Side-chain changes in a minibinder against a DUF2188 protein

The target was a DUF2188 domain-containing protein from Halomonadaceae.

Target sequence: MKLNIMHPLYVVAGLSSQSEPGNQWMPISTQTYPVQEVAEREAEKMARRARPHEQVGVIEYSADGARLVGQVHQGASA

Starting binder sequence: SNNALLGKGKGPLYKLNRWLQRVGEHAESYTSAQLRREARRVLRDAMREATPSQKEKIRRFRKVMDKVLERIYKVLDQ

Structure prediction before any mutation:
């Protein structure tokens, strides 16, 4: 039985293509949001400052575990 | 099932993401006391194994994980 009453939390996360083996999507901010759209706007802002080898997206933590949601953005800052 | 958070390779970041995913999927199988003990153990083990750059990622992950786990604890303690 899953815990269906936990409301989701969203966090901005990143993944670097230059990382060593074991590279994983990991939070790049400690701020969490209760609304996916707010986290997605923050992810887009952070992607504009991220390097070209970095991807930025949103992790949803819920009763179904953890998953990426929304668009994954490539870093834009050279 | 698998999602984009579980990247390639093995290591402390992979182990942390895997553990939190499993907790979300099977939270009803824990007591809150068991989950608190496991969380401390997995963080300790990850920090011991981590490179310096990975340690910073783990510290940030911990703050997010604590927020996720607090929601699970509230449900388990009802």
């Amino acid at each position: 039985m899953k815990l269906n009453i936990m409301h989701p939390l969203y966090v901005v996360a990143g993944l670097s293509s230059q990382s060593e083996p074991g590279n994983q999507w990991m939070p790049i901010s400690t701020q969490t949001y209760p609304v996916q759209e707010v986290a997605e706007r923050e992810a887009e802002k952070m992607a504009r400052r991220a390097r070209p080898h970095e991807q930025v997206g949103v992790i949803e933590y819920s009763a179904d575990g953890a998953r990426l949601v929304g668009q994954v953005h490539q870093g834009a800052s050279a | 099932s698998n999602n984009a958070l579980l990247g390639k390779g093995k290591g402390p970041l992979y182990k942390l993401n895997r553990w939190l995913q499993r907790v979300g999927e099977h939270a009803e199988s824990y007591t809150s006391a068991q989950l608190r003990r496991e969380a401390r153990r997995v963080l300790r083990d990850a920090m011991r194994e981590a490179t310096p750059s990975q340690k910073e990622k783990i510290r940030r992950f911990r703050k997010v994980m604590d927020k996720v786990l607090e929601r699970i604890y509230k449900v388990l303690d009802q």

All structures and outcomes described here were computed by a model, and none was measured.

1. The first variant carried N17S. Binder N17, in helix 1, formed a hydrogen bond to the backbone of target W25. The variant was predicted to bind far worse than the starting design, which remained the incumbent (the best design so far). The model could not place it reliably on the target, perhaps because serine was too short to reach that backbone.

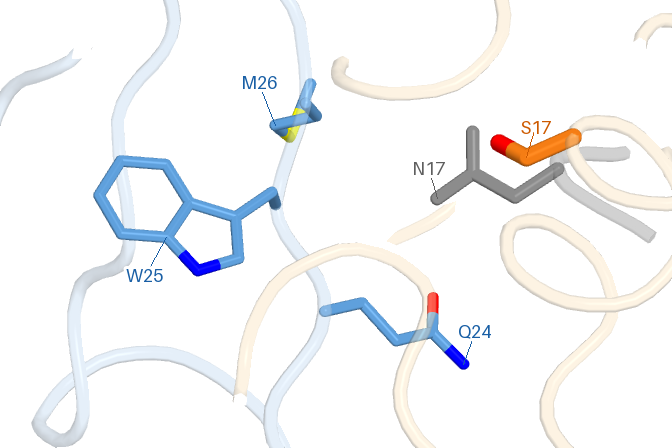
Binder N17S beside target Q24, W25 and M26, with the old side chain in gray, the new one in orange and target residues in blue. The close-ups each come from a single predicted structure, whose polar contacts are dashed; the text follows the consensus of the predictions, so the two can differ.

2. N17Q kept the amide that had bonded to target W25 but lengthened the side chain by one carbon. Predicted binding was greatly reduced, and no dependable bound structure emerged. An amide alone was apparently insufficient: hydrogen bonds depend on distance and angle, and the extra carbon probably disturbed both.

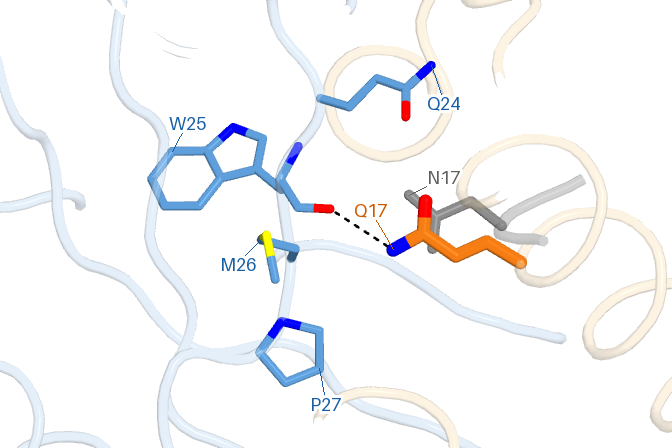
Binder N17Q beside target Q24, W25, M26 and P27.

3. A4G removed a methyl group from the binder's N-terminal strand, where A4 only grazed target W25 and L68. The variant ranked far lower, and its position on the target was uncertain. Such faint contacts did not explain the loss. Glycine makes a backbone more flexible, so it may have destabilized the strand.

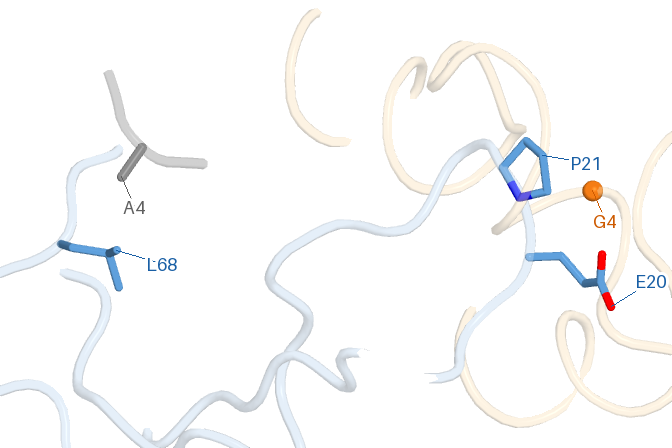
Binder A4G, overlaid on the incumbent's pose, near target E20, P21 and L68.

4. N17V was combined with K63Y. Binder N17 bonded to the backbone of target W25, while binder K63, in helix 3, rested against target T30. By the model, this variant was much less likely to bind, and it had no well-defined placement. Valine's side chain cannot form hydrogen bonds, which offered one explanation, although the bulky tyrosine could also have contributed.

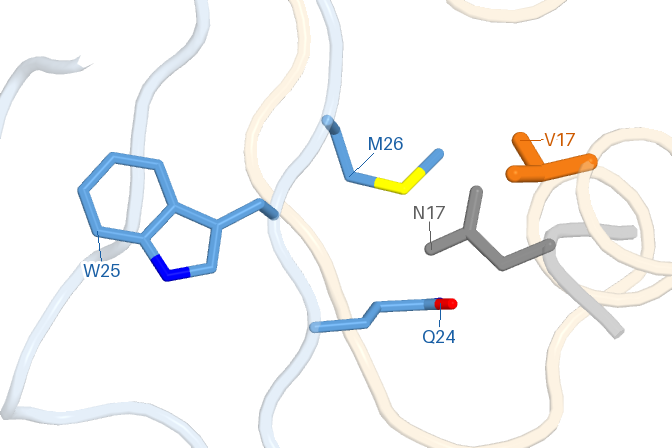
Binder N17V beside target Q24, W25 and M26.

5. A4Y and V64K were made together. Binder A4 lay at the edge of target W25 and L68, and binder V64, in helix 3, nestled against target V11, P27 and Y61. The pair was predicted to be very harmful, leaving no trustworthy complex to inspect. Burying a charged lysine in that hydrophobic patch would probably be costly, but its effect was not separated from that of A4Y.

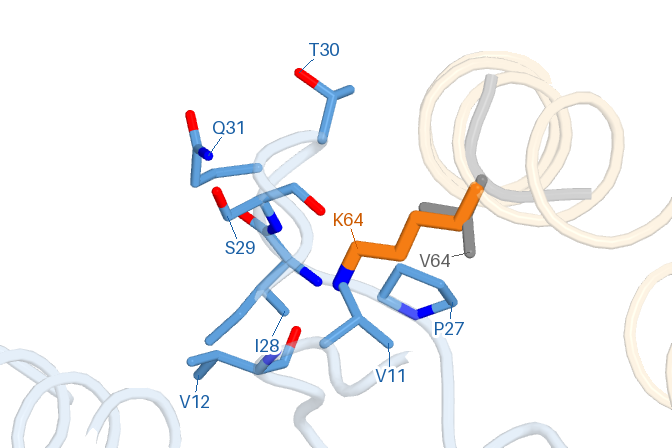
Binder V64K, overlaid on the incumbent's pose, near target V11, P27 and T30.

6. The next variant paired Y14F with V68L. Binder Y14, in helix 1, lay against target Q24, and binder V68, in helix 3, touched target M6 and Y61. The variant ranked lower than the incumbent. Binder F14 still met target Q24, while the new leucine touched target L9 and Y61. Binder G7 lost its backbone hydrogen bond to target Q24, and binder R71 lost contact with target M6. These conservative changes may have shifted the binder's seating, though neither could be blamed individually.

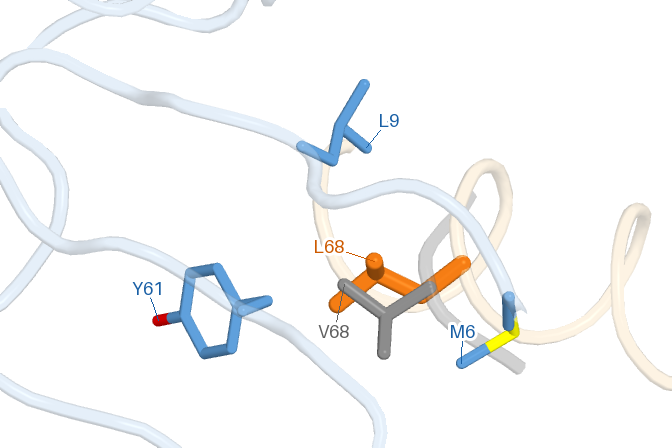
Binder V68L among target M6, L9 and Y61.

7. E28W accompanied K67H. Binder E28, in helix 1, brushed the target's first three residues; binder K67, in helix 3, bonded to the backbone of target T30 and lay against target T32. Predicted binding was sharply reduced, and the model settled on no convincing arrangement. Histidine may have lacked lysine's reach, or tryptophan may have crowded the target's N terminus.

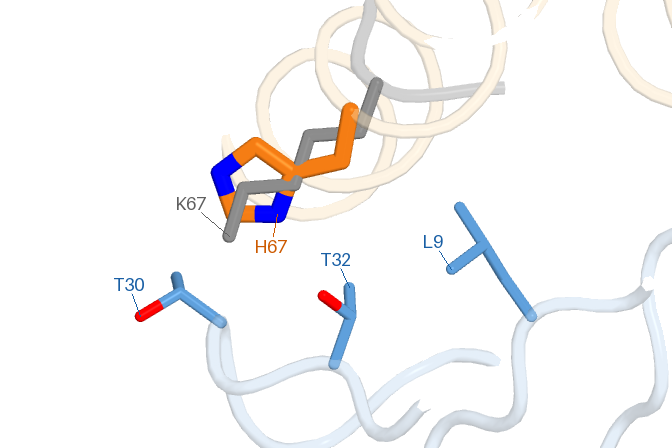
Binder K67H near target L9, T30 and T32.

8. K8E reversed a charge in the loop after the binder's strand, where K8 only skimmed target G22, N23 and Q24. The variant was predicted to bind better and became the incumbent. Glutamate touched the same residues just as lightly, so contacts did not account for the gain. One possibility was a more favorable charge balance in this lysine-rich stretch of the binder.

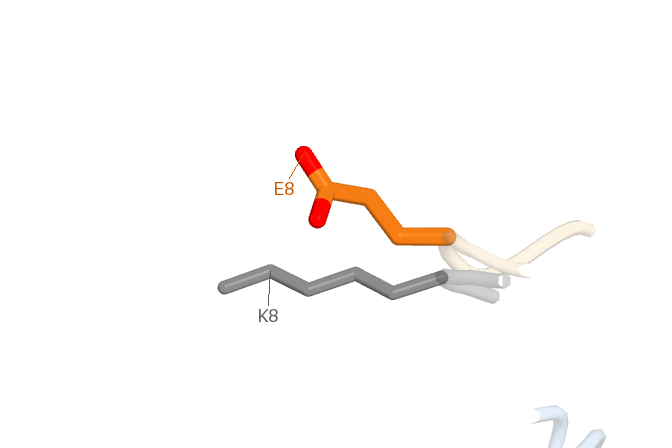
Binder K8E, with no target residue close enough to be drawn.

9. With K8E retained, Y14A removed the aromatic ring that lay against target Q24. Predicted binding was greatly improved, and the change was carried forward. Binder A14 still touched target Q24, but the binder's strand rearranged. Binder N3 gained a hydrogen bond to the backbone of target L68. Binder L5 exchanged its packing against target W25, I59 and A66 for contact with target L15 and a backbone-to-backbone hydrogen bond with target W25. The smaller side chain plausibly gave the strand and the target's loop room to settle together.

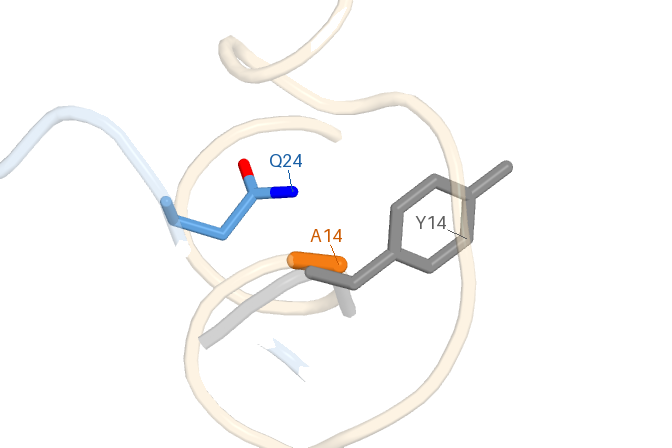
Binder Y14A beside target Q24.

10. Q21T was made in the incumbent, which now held K8E and Y14A. Binder Q21, in helix 1, rested on target A66. Predicted binding was essentially unchanged, and the incumbent stayed. The threonine touched target G65 and bonded to the backbone of target A66, while binder I72 gained contact with target M6. The new hydrogen bond may only have repaid the cost of taking its polar groups out of water.

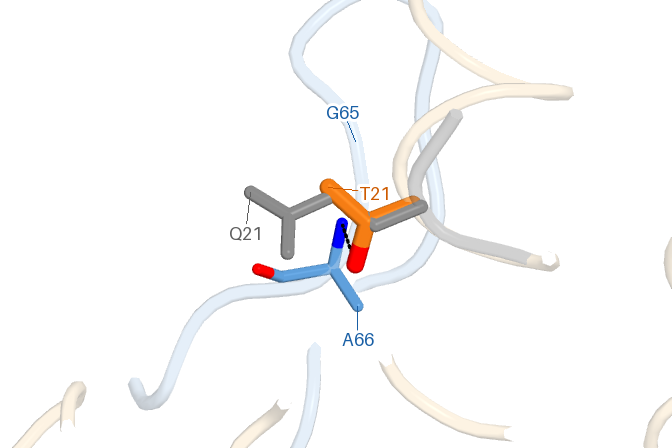
Binder Q21T beside target G65 and A66.

11. G24F put a large ring on helix 1, where binder G24 had scarcely reached target S62, A63 and G65. The change was predicted to be harmless but brought no clear benefit, and it was not kept. Phenylalanine packed against target M6, Y61, S62 and G65. There was apparently room for bulk here, but little to gain by filling it.

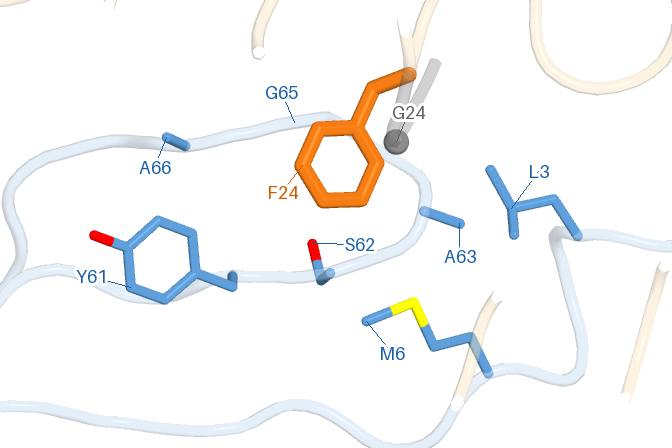
Binder G24F near target M6, Y61, S62 and G65.

12. A14W was paired with K67N. Binder A14 touched target Q24, and binder K67 bonded to the backbone of target T30 while resting on target T32. The variant ranked far below the incumbent and could not be positioned with confidence. Tryptophan restored bulk where trimming had helped, and asparagine may have been too short to replace the lysine. Either change, or both, could have been responsible.

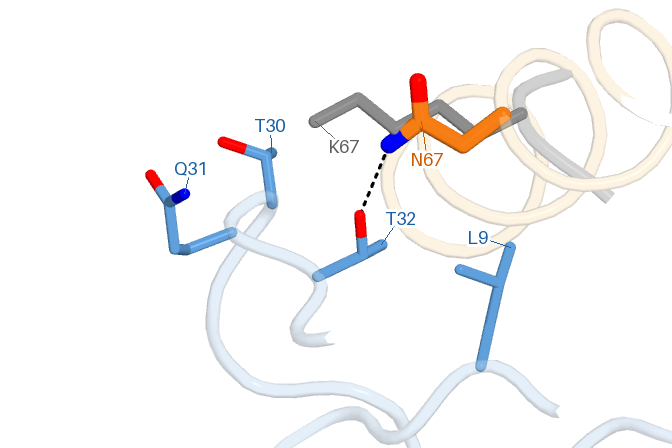
Binder K67N near target L9, T30, Q31 and T32.

13. G7L was combined with K67H. The backbone of binder G7, in a loop, bonded to target Q24, and binder K67 engaged target T30 and T32 as before. This variant was predicted to bind much worse. The leucine made only glancing contact with target Q24, the histidine kept only the contact with target T32, and both hydrogen bonds were gone. The strand contacts gained with Y14A also gave way to others. Loss of glycine's flexibility and loss of lysine's reach were both plausible causes, and neither was tested alone.

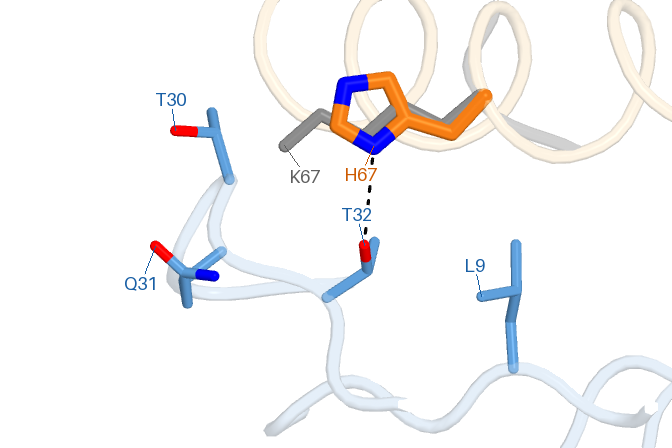
Binder K67H near target L9, T30, Q31 and T32.

14. N17Y replaced a binder asparagine that, in this incumbent, bonded to both target Q24 and the backbone of target W25. The model judged the variant far less likely to bind. Tyrosine kept a bond to that backbone and packed against target Q24, Y61 and A66, but its hydrogen bond to Q24 was missing. Although contacts appeared elsewhere, those gained with Y14A vanished. Taken with the serine and glutamine results, this suggested that the site needed asparagine's particular size and geometry.

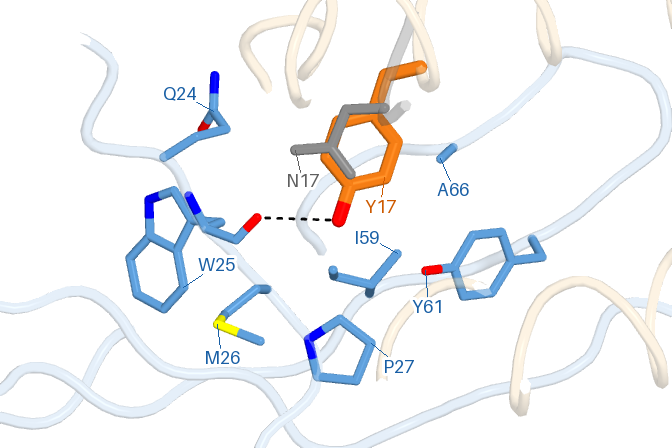
Binder N17Y among target Q24, W25, Y61 and A66.

15. E25V removed a negative charge from helix 1, where binder E25 lay against target D64 and G65. The variant ranked about level with the incumbent and was not adopted. Valine touched only target D64, and binder I72 gained contact with target M6. Any relief of repulsion between the two acids may have been offset by the smaller contact, or the position may simply have mattered little.

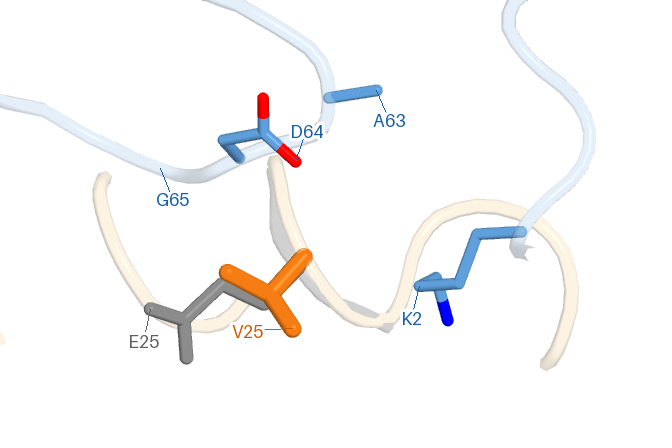
Binder E25V near target K2, A63, D64 and G65.

16. L20A and Q21T changed neighbors in helix 1, where binder L20 touched target Y61 and binder Q21 touched target A66. The pair was predicted to be helpful, and the variant became the incumbent. Alanine still reached target Y61, and threonine again met target G65 and bonded to the backbone of target A66. Binder N2 and N3 formed backbone-to-backbone hydrogen bonds with target G70 and L68, respectively, replacing the contacts gained with Y14A. Since Q21T alone had been neutral, the gain appeared to require L20A, either by itself or in concert with the threonine. A smaller side chain may have let the helix sit so that the binder's strand paired better with the target's.

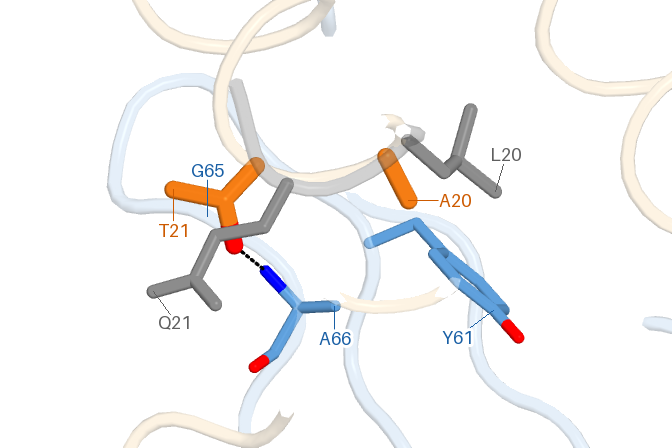
Binder L20A and Q21T beside target Y61, G65 and A66.

The best design overall carried K8E, Y14A, L20A and Q21T. It was predicted to bind far better than the starting design, and its interface was modelled with confidence.

Final binder sequence: SNNALLGEGKGPLAKLNRWATRVGEHAESYTSAQLRREARRVLRDAMREATPSQKEKIRRFRKVMDKVLERIYKVLDQ

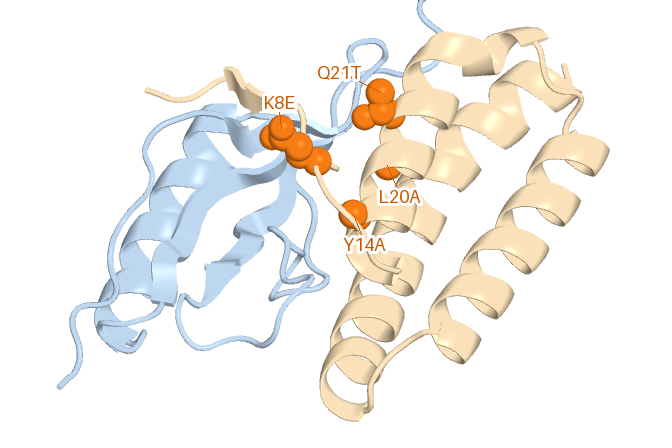
The final complex, with the target in pale blue, the binder in pale orange and the side chains that differ from the start as orange spheres.

The predictions favored a binder that satisfied the target's exposed backbone. In the final model, binder residues 2, 3, 4 and 6 paired with the backbone of target G70, L68 and A66, and binder L6 packed against target W25 and I59. On helix 1, the clearest preference was for asparagine at position 17, bonding to target Q24 and W25. Small side chains were favored around it: alanine at 14, and alanine at 20 together with threonine at 21. Glutamate was preferred to lysine at binder position 8.

Along helix 3, hydrophobic binder residues F61, V64, V68, I72 and V75 covered a surface that included target M26, P27, V11, Y61, M6 and I5. Long, basic binder residues R60, K67 and R71 reached the backbone of target P27, T30, H7 and P8. Support for keeping these side chains was less direct, because this helix was only ever changed alongside another site.

The predictions argued against replacing binder N17, putting glycine at position 4 or keeping a large ring at 14. More tentatively, they disfavored leucine at 7, a charge at 64 and shorter side chains at 67. Bulk at binder position 24 and valine at 25 were tolerated without benefit, so the model appeared to reward precise fit against the target's backbone more than added contact.